Student: The target is the DUF3240 domain-containing protein from Helicobacter: MFLLEIFLDAELKNKVVDLLLENDVDDFYCFEGYRYASKELLLSEKEKVSGKKEYVLFKILLNEKEAKKISKIIKAQIDTNRIQII

The starting nanobody, numbered sequentially, is: QVQLVESGGGLVQAGGSLTLSCVASGRTEALIAMGWFRQAPGKEREFVAAIKAVTGRTNYADSVKGRFTISRDDAKNTVYLQMNSLKPEETAVYYCAAAVRVRNVGLEEEYNYWGQGTQVTVSS

Predicted complex (target, then binder):
């Protein structure tokens, strides 16, 4: 089993949830919080002023074959500048 | 942009077997499902079978369960439909379809890409 971790802007949360469910991945954790970063890494003026951005972390246990396929699908459907997969 | 090309259609006697193939090309990495639909003369297009890309989960129309098998070769980007014990009423144009997003694999409106179709004729 592999632990797939997906970090992304909170506004993309529902799109990732829907993609997981549509691919029959229906058992995962979603944690909501903030990413604290320099202004160069933040996207909006509100976030640049506060120094933080609403972020989510998914943790998903998958076999190796499924984890590779899910990673490719997410990268193909979501802006890679707004998502990190480990 | 995804292109789908079906092959393997033809004439077969009732009780016979036929295997359809569908090769996907282009930007296929976003596809989450591929499937087969069919349209008989004078009828609406209907769902036959689908396979999910990540899990390989399959779904079949009730009328074909136990006789048809859908499978996928990831290396070739190819989906197959093995059709056994064919009946004359299964004479139709068979279409390959692929989806980027799908909640119900049986609904044709959820599929983004379609092949040109291949004719299957089952004689008495």
């Amino acid at each position: 089993m592999f632990l797939l971790e997906i970090f992304l802007d909170a506004e993309l949360k529902n799109k990732v949830v829907d993609l997981l469910l549509e691919n029959d991945v229906d058992d995962f954790y979603c944690f909501e919080g903030y990413r604290y970063a320099s202004k160069e890494l933040l996207l909006s003026e509100k976030e640049k002023v506060s120094g933080k951005k609403e972020y989510v972390l998914f943790k998903i246990l998958l076999n190796e074959k499924e984890a590779k396929k899910i990673s490719k699908i997410i990268k193909a459907q979501i802006d890679t500048n707004r998502i990190q997969i480990i | 942009q995804v292109q789908l090309v079906e092959s393997g259609g033809g004439l077969v006697q009732a009780g016979g077997s036929l295997t359809l193939s569908c090769v996907a090309s282009g930007r296929t990495e976003a596809l989450i499902a591929m499937g087969w639909f069919r349209q008989a003369p004078g009828k609406e297009r209907e769902f036959v079978a689908a396979i999910k890309a990540v899990t390989g989960r399959t779904n079949y129309a009730d009328s074909v369960k136990g006789r048809f098998t859908i499978s996928r070769d990831d290396a070739k980007n190819t989906v197959y439909l093995q059709m056994n014990s064919l009946k004359p009423e299964e004479t139709a144009v068979y279409y390959c379809a692929a989806a980027v997003r799908v909640r119900n694999v049986g609904l044709e409106e959820e599929y983004n890409y379609w092949g040109q179709g291949t004719q299957v004729t089952v004689s008495s």

Tutor: Every structure and binding outcome here is computed, and none is measured.

Student: If the binder carries I32Y, R57N and R101N, does binding get stronger?

Tutor: No, it is predicted to weaken greatly. In the starting binder, I32 rests against target E22, N23 and I73, while R57 and R101 form salt bridges with target D24 and E22. The variant has no reliable pose, but removing two positive charges beside acidic residues is a plausible cause.

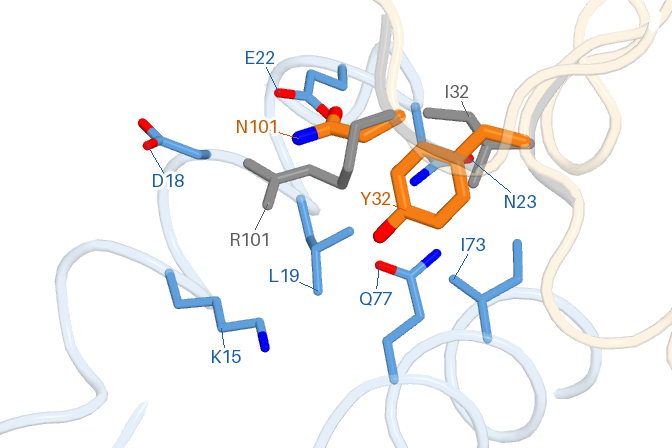
I32Y and R101N overlaid on the earlier pose near target E22, N23 and I73, with old side chains gray, new ones orange and target residues blue. Only one of the repeated predictions is pictured each time, with dashes for its possible hydrogen bonds; some don't hold up in repeat predictions, and the text doesn't count them.

Student: Is the V54L, T55N, V100S, V102A variant worth pursuing?

Tutor: Yes, it is predicted to bind better and becomes the current lead. In CDR2, L54 meets target N23, E66, K69 and I70 as valine does, perhaps filling the space more fully, and N55 keeps the hydrogen bond to target D24. In CDR3, S100 retains a backbone hydrogen bond with target Q77, and A102 gains one with target E22. No substitution can take sole credit.

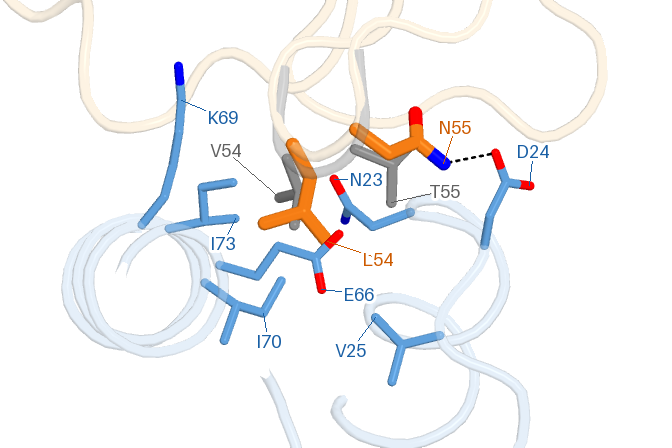
V54L and T55N beside target N23, D24, E66, K69 and I70.

Student: Characterise the binding outcome of A53S, R57D and R103T.

Tutor: Severely impaired, in the prediction. The lead's A53 has a backbone hydrogen bond with target K69, and R57 and R103 pair with target D24 and D18. No dependable pose emerges, but both salt bridges lose their positive partner, and D57 would probably repel D24.

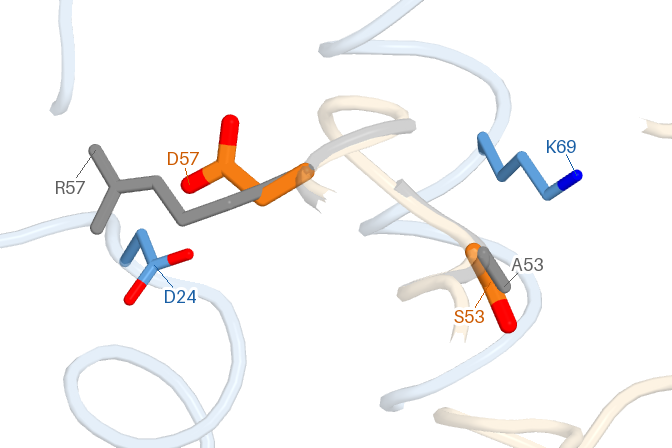
A53S and R57D overlaid on the earlier pose near target D24 and K69.

Student: Are R27D, L54R, S100Q and A102V together neutral for binding?

Tutor: No, they are predicted to be highly detrimental. Binder R27 only grazes target A76, and positions 100 and 102 bond through the backbone. The new placement is uncertain, though I suspect R54, which brings positive charge toward target K69 and the nonpolar I70.

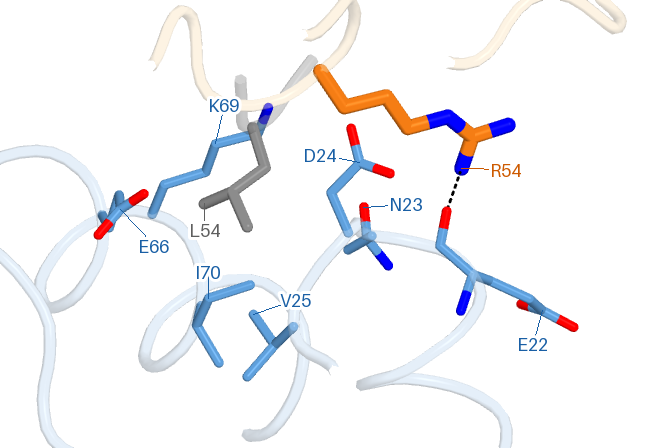
L54R among target N23, E66, K69 and I70.

Student: Before I order E29Y, K52Y, L54V and A102N, do they hurt binding?

Tutor: Yes, predicted binding suffers badly, with no trustworthy pose. Binder E29 is peripheral, and V54 restores the starting residue. K52, however, bridges to target D24 and hydrogen-bonds to the backbone of target E22. Tyrosine cannot supply that charge, which may matter most.

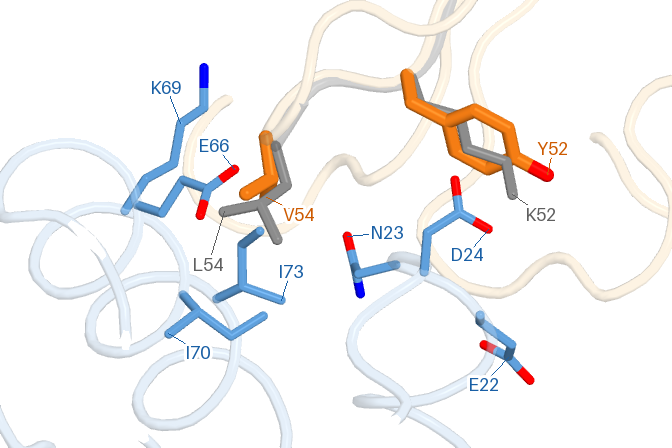
L54V and K52Y overlaid on the earlier pose near target E22, D24 and I70.

Student: What follows from L54A, N55S and G106R?

Tutor: Decline, and the predicted drop is steep. Alanine offers less packing surface than L54, serine has less reach toward target D24, and CDR3's G106 has no lasting contact to begin with. Without a settled pose, these effects cannot be separated.

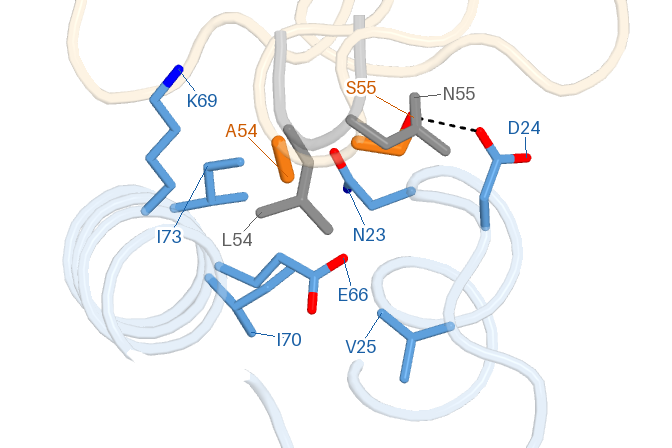
L54A and N55S beside target N23, D24 and I70.

Student: Would I32V, L54I and N55D strengthen binding?

Tutor: No, it is expected to weaken sharply, and the pose is unresolved. Valine shortens the side chain facing target N23 and I73, isoleucine changes the branching at 54, and D55 puts a negative charge where asparagine bonds to the acidic target D24. Repulsion there is plausible.

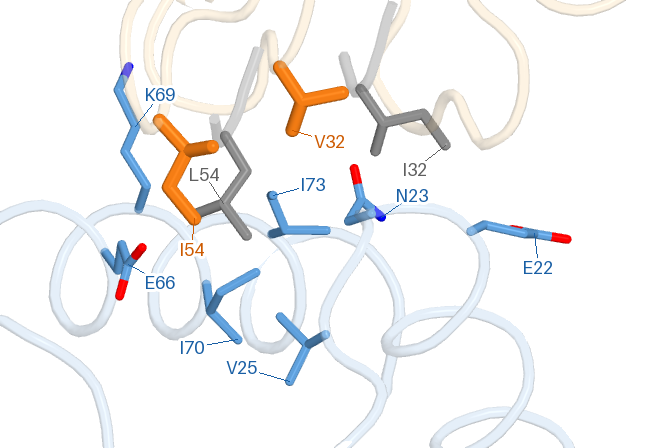
L54I and I32V near target N23, I70 and I73.

Student: Is A30S, K52R and R101K a combination worth pursuing?

Tutor: No, it is predicted to bind far worse, with no credible pose. CDR1's A30 bonds to target Q77 through the backbone, which serine could also do. The other substitutions preserve charge, so reach and geometry may matter at target D24 and E22.

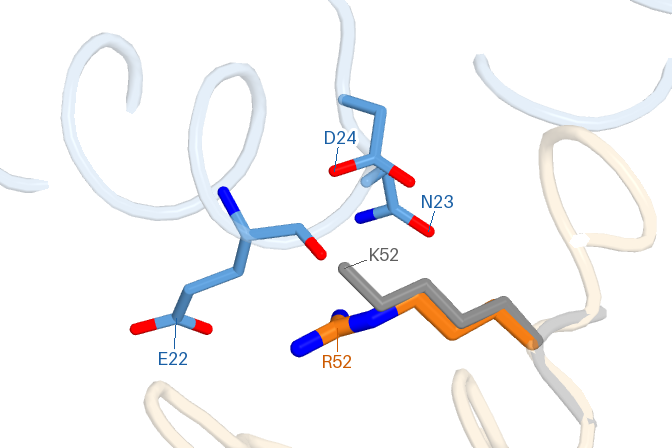
K52R overlaid on the earlier pose near target E22, N23 and D24.

Student: How would you characterise A30S, A33V and G56D?

Tutor: Improved binding is predicted, and this design becomes the current lead. S30 keeps the backbone bond with target Q77, neither V33 nor D56 steadily touches the target, and binder A53 loses its bond to target K69. The contacts don't explain the gain, though serine at 30 is evidently tolerated here.

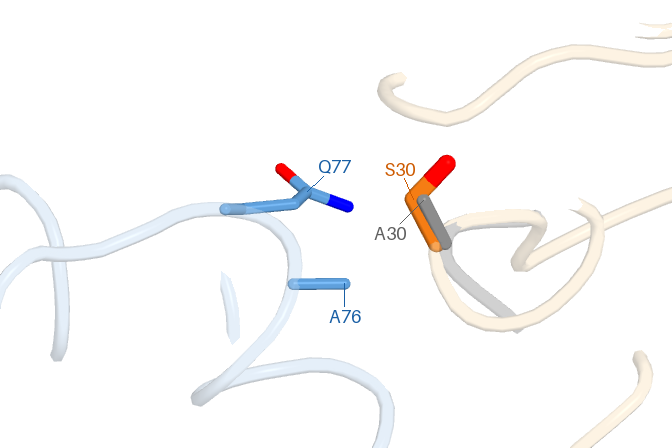
A30S beside target A76 and Q77.

Student: Is the set S30I, S100D and E108R neutral?

Tutor: No, it is strongly detrimental in the prediction. Both backbone bonds with target Q77 survive, I30 adds packing against target A76, and position 108 stays clear of the target. Binder R27 even gains a hydrogen bond to A76's backbone. These contacts leave the loss unexplained.

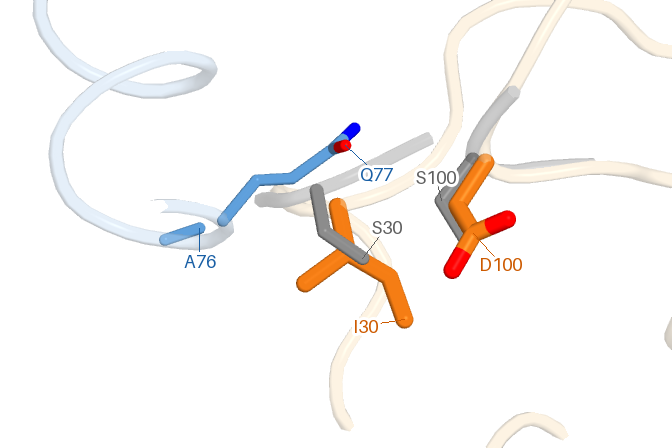
S30I and S100D beside target A76 and Q77.

Student: Would S30A, L54A, N55S and A102I hurt binding?

Tutor: Yes, modelled binding suffers heavily. Positions 30, 55 and 102 keep their hydrogen bonds, but A54 no longer reaches target E66, and binder K52 stops packing against target D24. A looser CDR2 fit may be responsible, consistent with the earlier design carrying L54A and N55S.

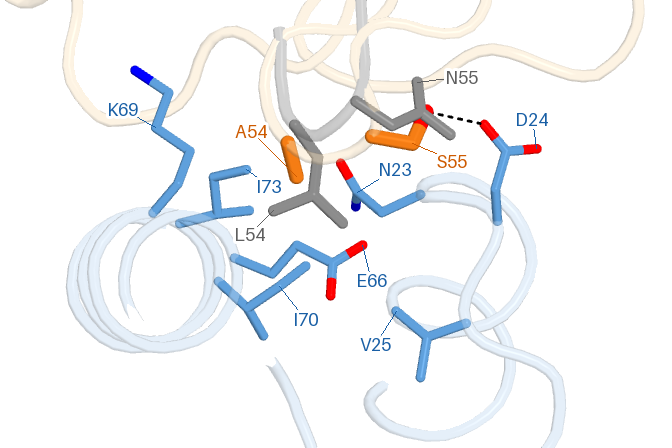
L54A and N55S near target D24, E66, K69 and I70.

Student: Give me a verdict on S30Y, V33A and A102V.

Tutor: Decline, predicted to be large. Y30 leans on target A76 but loses the backbone bond with target Q77, while V102 keeps its bond with target E22. The ring may displace CDR1, although reverting position 33 could also contribute.

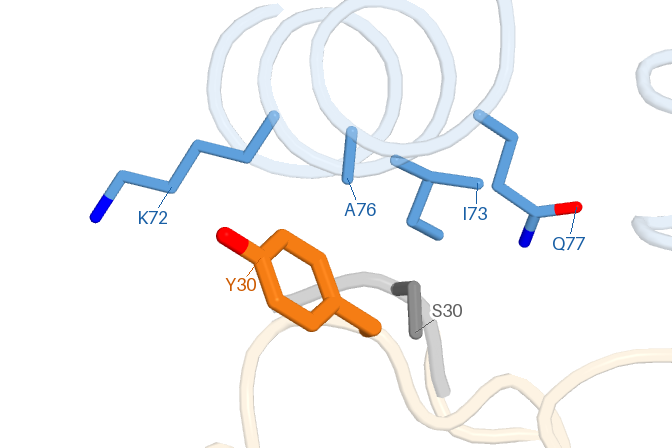
S30Y beside target A76 and Q77.

Student: With S30A, I32N, A53D and R101L, does binding get stronger?

Tutor: No, it is predicted to become much weaker, with no convincing pose. A30 is a reversion, and A53 only brushes target K69. More tellingly, polar N32 seems a poor partner for target I73, and L101 might still pack against target L19 but cannot form arginine's salt bridge with target E22.

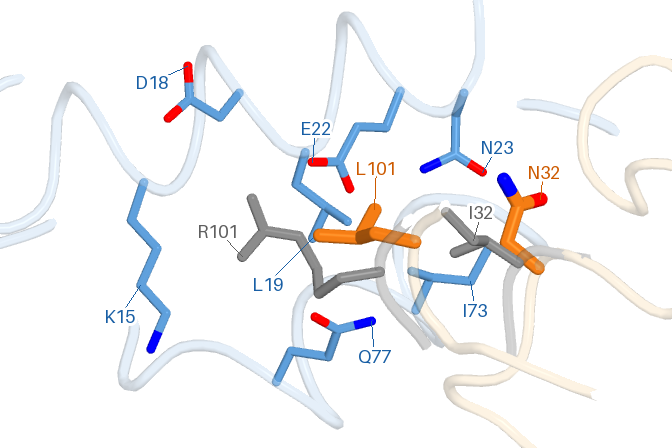
R101L and I32N overlaid on the earlier pose near target L19, E22 and I73.

Student: Is the A53Y, N55Y, R101H variant worth following up?

Tutor: No, its predicted binding is far worse. Y53 regains a backbone bond with target K69, but Y55 trades the hydrogen bond to target D24 for packing. H101 hydrogen-bonds to target E22 and Q77, giving up the salt bridge and the contact with target L19. Binder D74's bridge to target K69 and A102's bond to E22 also vanish. The new contacts apparently cannot compensate.

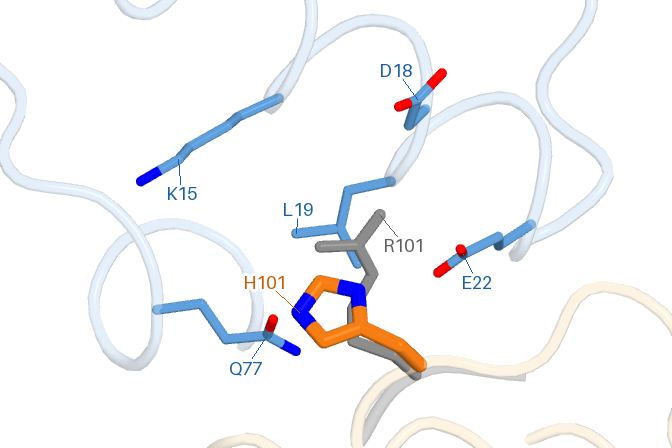
R101H near target L19, E22 and Q77.

Student: Characterise binding with L31I, I32N, L54I and R103Q.

Tutor: Greatly impaired, as computed, and the pose is uncertain. Binder L31 hardly meets target I73, but the other substitutions may disturb packing at 32 and 54 and remove the charge that pairs R103 with target D18.

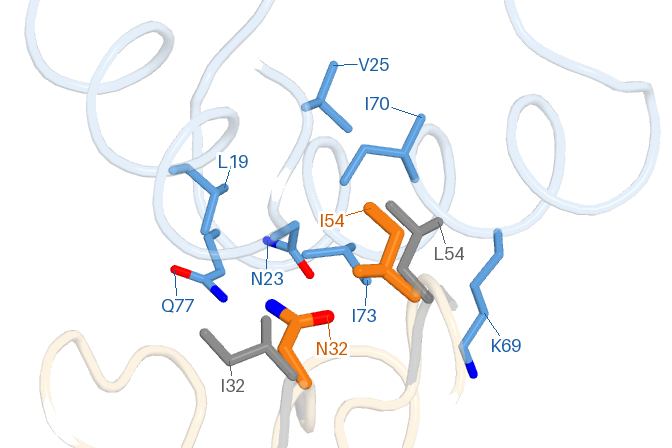
L54I and I32N overlaid on the earlier pose near target N23, I70 and I73.

Student: Are L54T, R57D and R101I neutral together?

Tutor: No, they are predicted to be very detrimental. No firm pose results, but threonine offers target I70 less nonpolar surface, and neither D57 nor I101 can form the arginines' salt bridges with target D24 and E22.

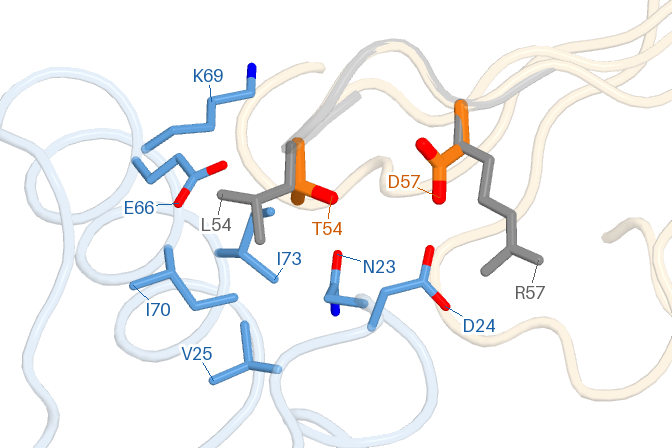
L54T and R57D overlaid on the earlier pose near target D24, K69 and I70.

Student: Which design comes out best overall?

Tutor: The one carrying A30S, A33V, V54L, T55N, G56D, V100S and V102A. It is predicted to bind better than the start, with moderate confidence in its interface: QVQLVESGGGLVQAGGSLTLSCVASGRTESLIVMGWFRQAPGKEREFVAAIKALNDRTNYADSVKGRFTISRDDAKNTVYLQMNSLKPEETAVYYCAAASRARNVGLEEEYNYWGQGTQVTVSS

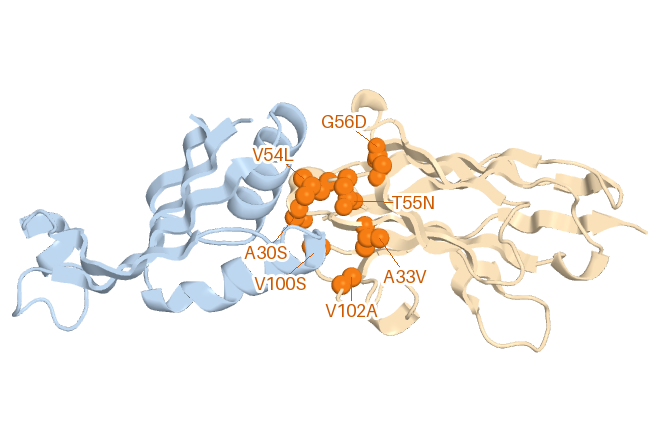
The final complex, with the target pale blue, the binder pale orange and side chains that differ from the start as orange spheres.

Student: What does this target want from a binder?

Tutor: The predictions favor positive side chains facing its acidic patch: binder K52 and R57 at target D24, R101 at E22, and R103 at D18. They favor nonpolar packing from binder I32 at target I73 and L54 around I70, a neutral hydrogen-bonding N55 at D24, and framework D74 opposite target K69. Small residues at binder 30, 100 and 102 suit the backbone bonds with target Q77 and E22.

Since substitutions always come in groups, individual preferences remain inferences. Still, the predictions argue against removing those positive charges or swapping lysine and arginine, placing acids opposite target D24, shrinking or charging L54, and adding bulk at 30 or 55.